# Side-chain edits in a minibinder against a DUF4440 protein

The target is a DUF4440 domain-containing protein from Pseudomonadota. Its site combines hydrophobic side chains on strands and helices with glycine-rich loops and several arginines. The binder is a helical miniprotein of 76 residues.

Target sequence: MTQQDKDAAVQPVNLSDVLEEVTKLCDLYEKALMENDLDTLDALFWESEQTLRYGVGENLYGIAEIREFRKGRSGGSPQREVIRRQITTFGRDCAVCDLEFQRPGAAVRGRQSQTWIRTASGWKVAAAHVSLMGNSH

Starting binder sequence: SRFVEMAMEEMSPEGRQVIRYLRSGDPEKEARALQMLENDDELLDEMVPVMLRILEYSDDEQAKKAIRRVLDALFE

Predicted complex (target, then binder):
Amino acid sequence: MTQQDKDAAVQPVNLSDVLEEVTKLCDLYEKALMENDLDTLDALFWESEQTLRYGVGENLYGIAEIREFRKGRSGGSPQREVIRRQITTFGRDCAVCDLEFQRPGAAVRGRQSQTWIRTASGWKVAAAHVSLMGNSH
Amino acid sequence: SRFVEMAMEEMSPEGRQVIRYLRSGDPEKEARALQMLENDDELLDEMVPVMLRILEYSDDEQAKKAIRRVLDALFE
Repeated sequence: MTQQDKDAAVQPVNLSDVLEEVTKLCDLYEKALMENDLDTLDALFWESEQTLRYGVGENLYGIAEIREFRKGRSGGSPQREVIRRQITTFGRDCAVCDLEFQRPGAAVRGRQSQTWIRTASGWKVAAAHVSLMGNSH
Repeated sequence: SRFVEMAMEEMSPEGRQVIRYLRSGDPEKEARALQMLENDDELLDEMVPVMLRILEYSDDEQAKKAIRRVLDALFE
């Protein structure tokens, strides 16, 4: 038994068909952001009390809080350029999308991690975490 | 401590106006602050650290709620 055998993931990683499916969902998420399509964004989140979103300024626990917070948005568009993205799938039913982003023209950068799960109605975000990288002066 | 007032003294005139709008409790002024930040990259870069410090240190809950909505609209 080698050290690599002990550390190998139990589920197959990045099965090509699964990776393709999740990539399409991550692309849909970005498109919905760029178009400010709140209905699509809401539909991509897992309808559960266990769904979680850590935003830049808020913690939202459960789908009800996530939906209520989005209703309070008074406009705007979360325009962003994805600088780097890594999608990793574990088996056929779980994935993580990690990305770094920047608003076009601004120096401030952010990053987001999304946990995707397969449900009976398709792939859904079960957890999301967005944070900004600050500069010290 | 007078942290927010001291920070405002160091802001641009446009930055101070953003903060006044976010403290107003008026949804139309909040939307105007968001438009200012969306349309001026230098103002956005100036004001992101300021807004995050207000979230961390201020007891002005109305301003903090407006800031959370604005940051979500900008960086979701």

The starting binder is the first incumbent, and each design is compared with the incumbent from which it is made. All structures and outcomes are computational predictions, untested by experiment.

## 1. D45S

D45S leaves predicted affinity about the same. Binder Asp45 lies against target Ala106 and Ala107 and hydrogen-bonds to the backbone of Ala107 and Val108. Serine keeps only the bond to Ala107, while binder Leu44 gains contact with target Arg103. The full set of aspartate contacts appears dispensable, but the edit is not kept.

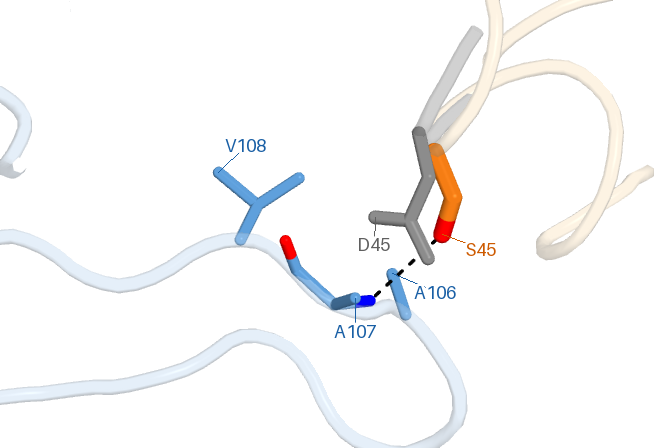
D45S beside target Ala106, Ala107 and Val108, with the old side chain gray, the new one orange and target residues blue. In every panel, a dashed line is a polar contact in that particular model; a bond that most other predictions lack is treated as absent in the text.

## 2. F75W

F75W gives a poorer predicted binder. Phe75, in the binder's terminal loop, nestles among target Phe101, Arg103, Val108 and Leu132. Tryptophan reaches target Val56 but gives up Arg103 and Val108, and binder Glu76 loses target Pro78. The larger ring probably fits this pocket less well.

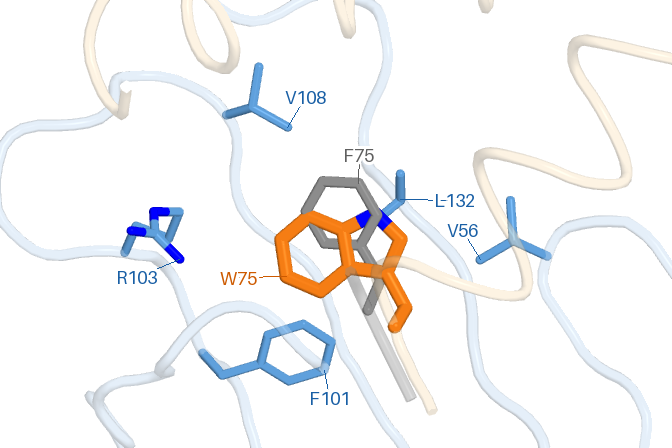
F75W with target Val56, Phe101, Arg103, Val108 and Leu132.

## 3. A31L

With A31L, predicted affinity is essentially unchanged, and the incumbent stays. Ala31, in the binder's third helix, only grazes target Ser74. Leucine brushes Gly75 as well, apparently too lightly for the added hydrophobic surface to matter.

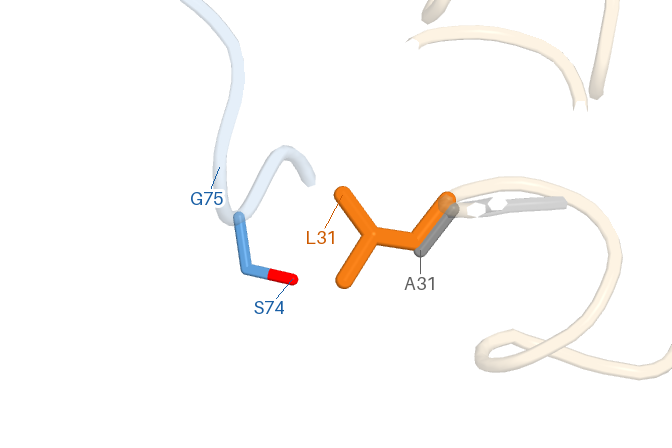
A31L with target Ser74 and Gly75.

## 4. D45A

D45A is neither a better nor a poorer predicted binder, so Asp45 remains. Alanine cannot make the side-chain hydrogen bonds to target Ala107 and Val108. New contacts elsewhere may compensate: binder Leu34, Leu44 and Val48 meet target Gly75, Val108 and Leu132, respectively.

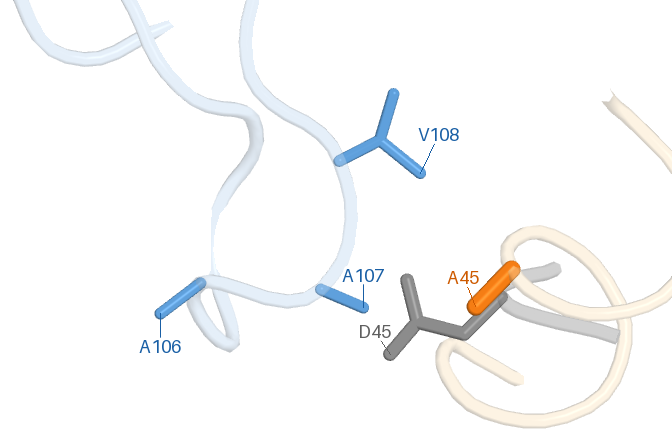
D45A with target Ala106, Ala107 and Val108.

## 5. D41G

Predicted affinity rises with D41G, and this design becomes the incumbent. Asp41, in the binder's fourth helix, rests on target Gly105, whereas glycine only skims the loop from Pro104 to Ala106. Binder Leu44 gains contact with target Val108. Removing the side chain may let the helix settle more comfortably against this loop.

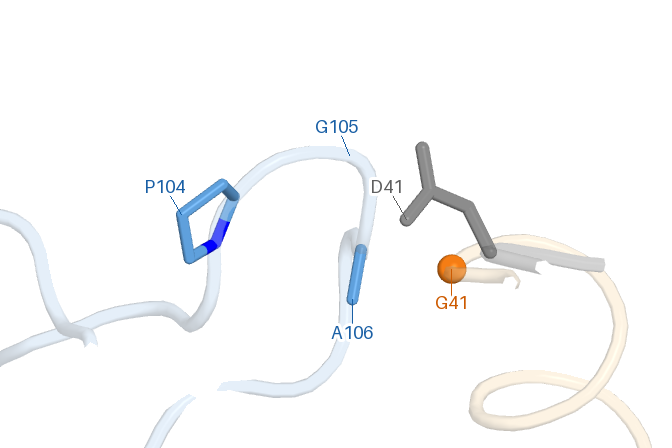
D41G with target Pro104, Gly105 and Ala106.

## 6. L74R

L74R makes a far poorer predicted binder. Leu74, in the binder's fifth helix, leans on target Arg103 and hydrogen-bonds to it through its own backbone. Arginine retains both interactions but brings two positive charges together, a likely cause of the drop. Binder Leu44 also loses target Val108, although binder Val48 gains target Leu132.

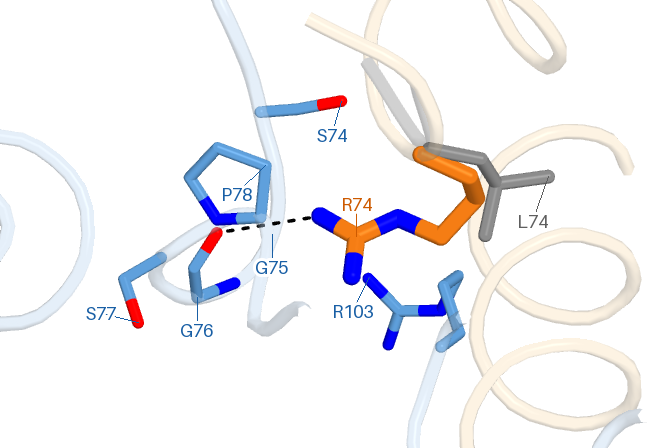
L74R with target Arg103 and the loop from Ser74 to Pro78.

## 7. F75D

Predicted affinity falls sharply with F75D. The binder gives up the ring that contacts target Phe101, Arg103, Val108 and Leu132. The aspartate cannot be placed reliably, so its contacts are unknown, but a small charged group is presumably a poor substitute in a largely hydrophobic pocket.

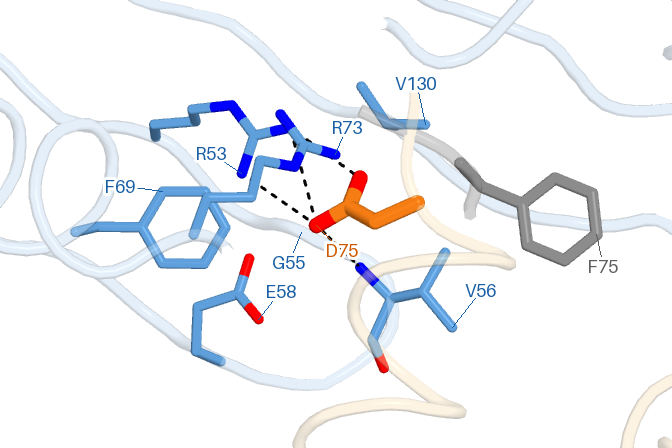
F75D with target residues including Arg53, Val56, Phe69, Arg73 and Val130.

## 8. G41L

G41L yields a much poorer predicted binder. Leucine presses on target Gly105, which glycine scarcely reaches, while binder Leu44 loses target Val108 and binder Leu74 loses its packing against target Arg103. Together with the aspartate comparison, this suggests that bulk at position 41 holds the binder away from more useful contacts.

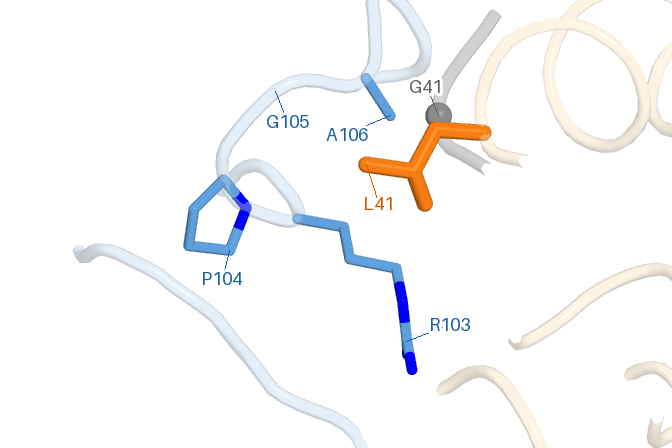
G41L with target Arg103, Pro104, Gly105 and Ala106.

## 9. D72I

D72I has little effect on predicted affinity and is not carried forward. Binder Asp72 hydrogen-bonds to the backbone of target Val56, Gly57 and Glu58, but sits near the negative charge of Glu58. Isoleucine removes both the bonds and the repulsion, and lies against target Phe69 and Arg73. Binder Glu76 also trades a salt bridge with target Arg70 for one with Arg53. The gains and losses may cancel.

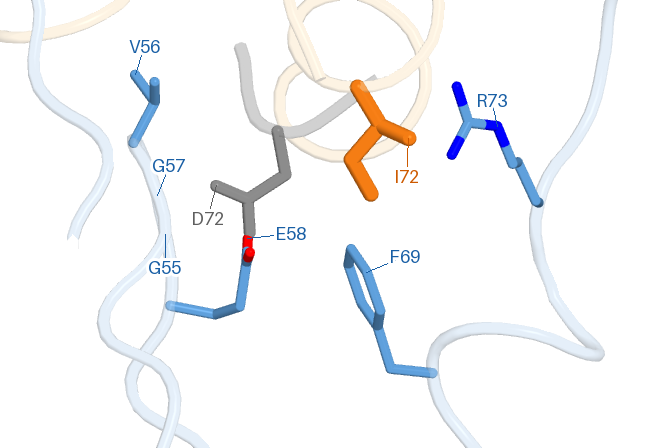
D72I with target Gly55 to Glu58, Phe69 and Arg73.

## 10. L74Y

With L74Y, predicted affinity falls. Tyrosine still contacts target Arg103, but the backbone hydrogen bond disappears, as does the contact between binder Phe75 and that arginine. The ring may displace the binder's terminal segment, at a cost that new contacts, including a hydrogen bond from binder Glu30 to target Ser74, do not repay.

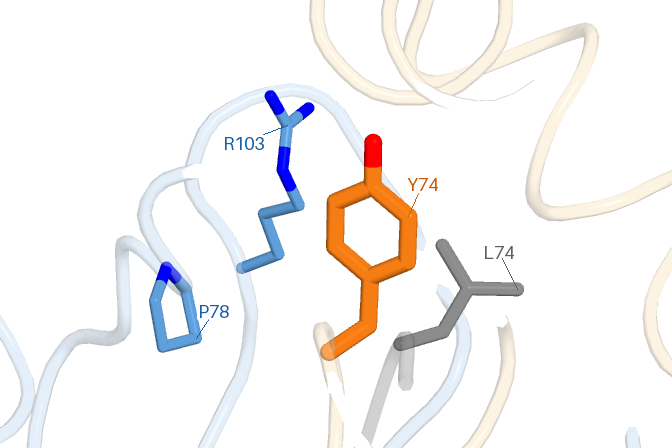
L74Y with target Pro78 and Arg103.

## 11. A73Q

A73Q is a better predicted binder and becomes the incumbent, now carrying D41G+A73Q. Binder Ala73 makes only glancing contact with target Pro78. Glutamine extends along target Phe69 and Arg73 and hydrogen-bonds to the backbone of Ser74 and Gly75. Its amide seems well suited to a glycine-rich loop with accessible backbone groups. Binder Leu34, Glu38 and Glu76 also gain interactions with target Gly75, Gly76 and Arg73, respectively.

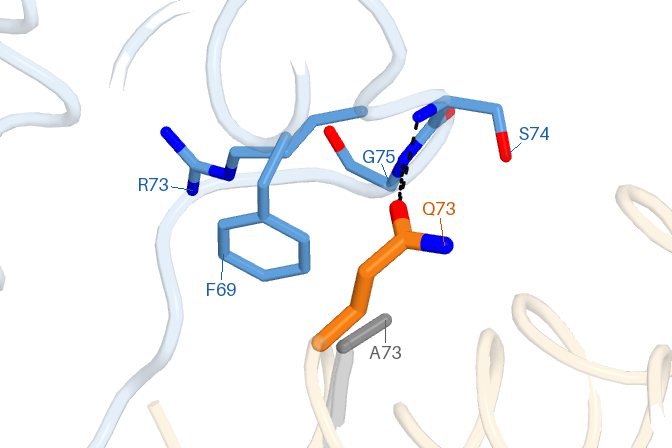
A73Q with target Phe69, Arg73, Ser74 and Gly75.

## 12. F75D

Applied to the new incumbent, F75D again gives a far poorer predicted binder. Aspartate forms a salt bridge with target Arg53, bonds to the backbone of Val56 and touches Val130, but keeps none of the phenylalanine's partners. Binder Leu34 and Glu38 also lose their new loop interactions. Polar contacts apparently cannot replace the filled pocket.

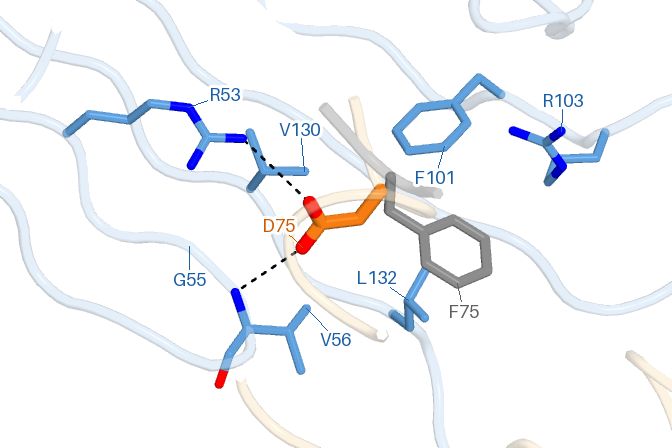
F75D with target residues including Arg53, Val56, Phe101, Val130 and Leu132.

## 13. D72G

Predicted affinity holds steady with D72G, and the incumbent is retained. Glycine gives up the aspartate's hydrogen bonds to target Val56, Gly57 and Glu58, along with its unfavorable charge pairing. Binder Gln73 gains a hydrogen bond to target Ser74 but loses Phe69. As with isoleucine, the result suggests that Asp72 brings little net benefit.

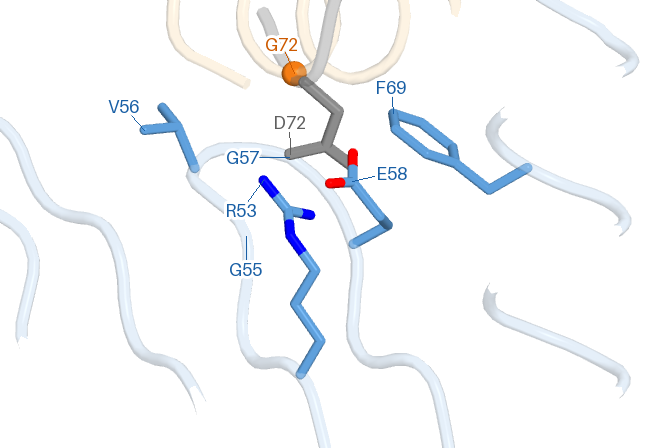
D72G with target Arg53, Gly55 to Glu58 and Phe69.

## 14. D45M

With D45M, predicted affinity falls steeply. Methionine touches target Ala107 without the aspartate's hydrogen bonds. Binder Leu34, Glu38 and Leu44 lose interactions with target Gly75, Gly76 and Arg103, although binder Asp72 gains salt bridges to target Arg53 and Arg73. Because serine and alanine are tolerated in the starting binder, bulk is a likelier cause than the missing bonds at position 45.

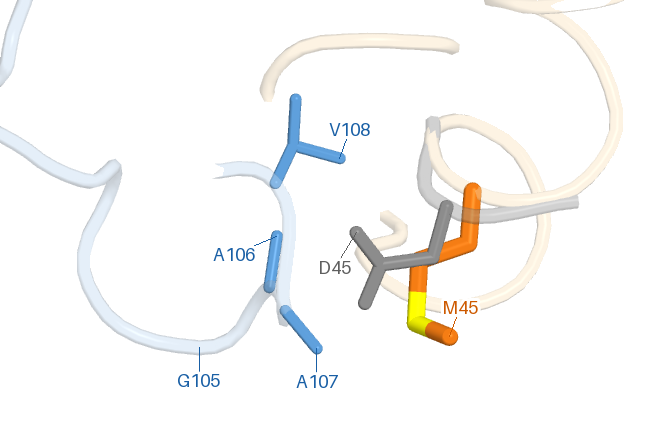
D45M with target Gly105, Ala106, Ala107 and Val108.

## 15. E38H

E38H produces a poorer predicted binder. Like binder Glu38, histidine contacts target Gly75 and bonds to the backbone of Gly76, and it adds hydrogen bonds to Arg103. These local contacts do not explain the decline. Losses elsewhere may contribute: binder Gln73 no longer bonds to target Gly75, and binder Glu76 no longer packs against target Arg73.

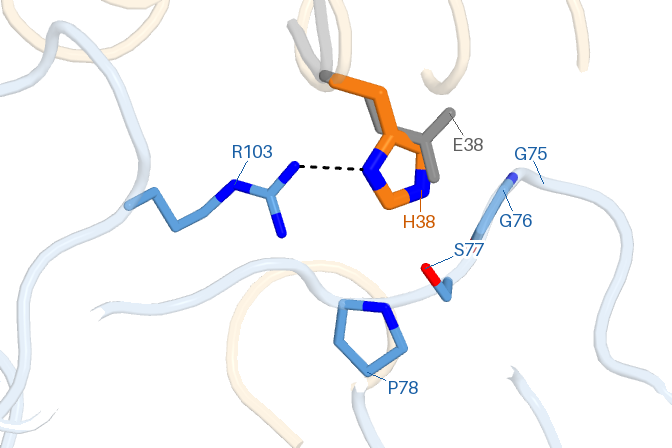
E38H with target Gly75 to Pro78 and Arg103.

## 16. L52F

L52F is a comparable predicted binder and is not adopted. Binder Leu52 has no consistent target contact, whereas phenylalanine reaches target Val56 and Leu132, and binder Phe75 also gains Val56. The contacts do not show why this extra hydrophobic packing brings no benefit.

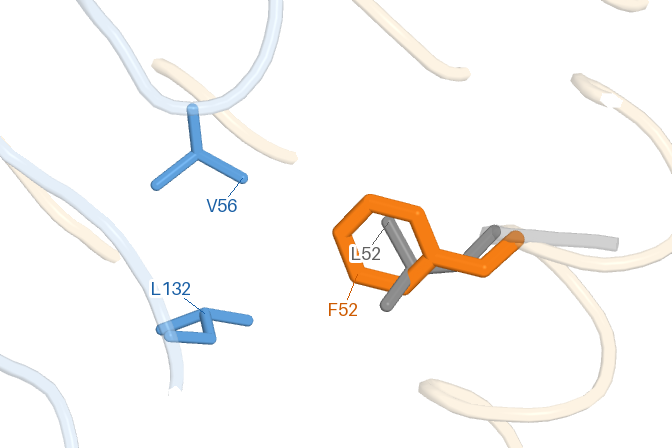
L52F with target Val56 and Leu132.

## 17. L44I

L44I leaves predicted affinity roughly level, and the incumbent stands. Binder Leu44 lies against target Arg103 and Val108. Isoleucine keeps Arg103 and exchanges Val108 for Ala106, which looks like an even trade between hydrophobic side chains of equal size.

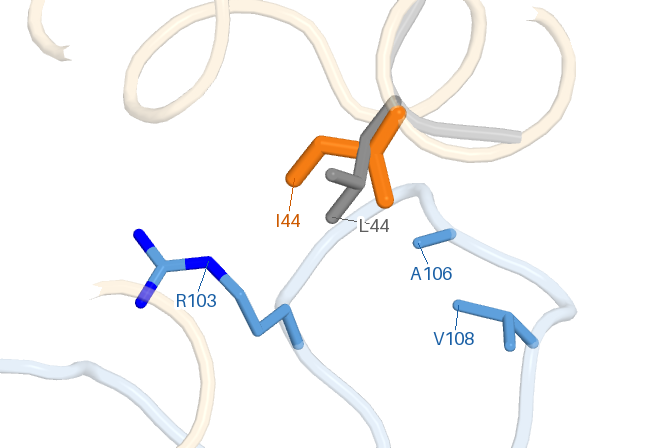
L44I with target Arg103, Ala106 and Val108.

## The best design and what the target favors

The best design carries D41G+A73Q. It is a far better predicted binder than the start, and its interface is modelled with confidence.

Final binder sequence: SRFVEMAMEEMSPEGRQVIRYLRSGDPEKEARALQMLENDGELLDEMVPVMLRILEYSDDEQAKKAIRRVLDQLFE

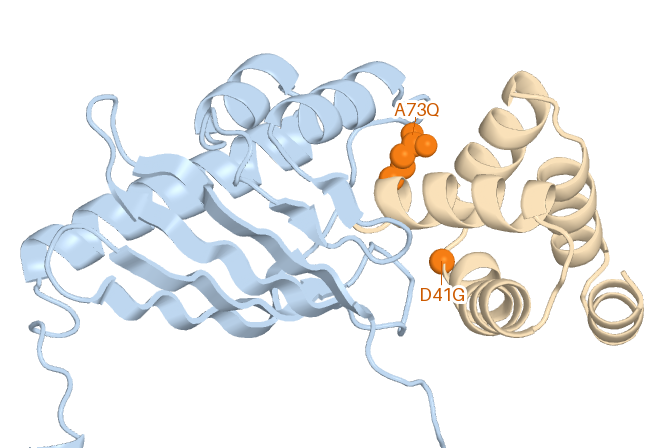
The final complex, with the target pale blue, the binder pale orange and side chains that differ from the start as orange spheres.

The predictions favor an interface built around the binder's C-terminal end. Phenylalanine at position 75 suits the pocket of target Phe101, Arg103, Val108 and Leu132. Leucine at 74 suits the surface beside target Arg103, and glutamine at 73 reaches the backbone of target Ser74 and Gly75. Elsewhere on the binder, glutamate is preferred to histidine at 38, and the target loop from Pro104 to Val108 favors small partners: glycine at 41, and aspartate, serine or alanine at 45.

The predictions disfavor bulk at binder positions 41 and 45, arginine or tyrosine at 74, and tryptophan or especially aspartate at 75. Positions 31, 44, 52 and 72 tolerate the edits tried without benefiting from them, so added contacts alone do not ensure higher predicted affinity.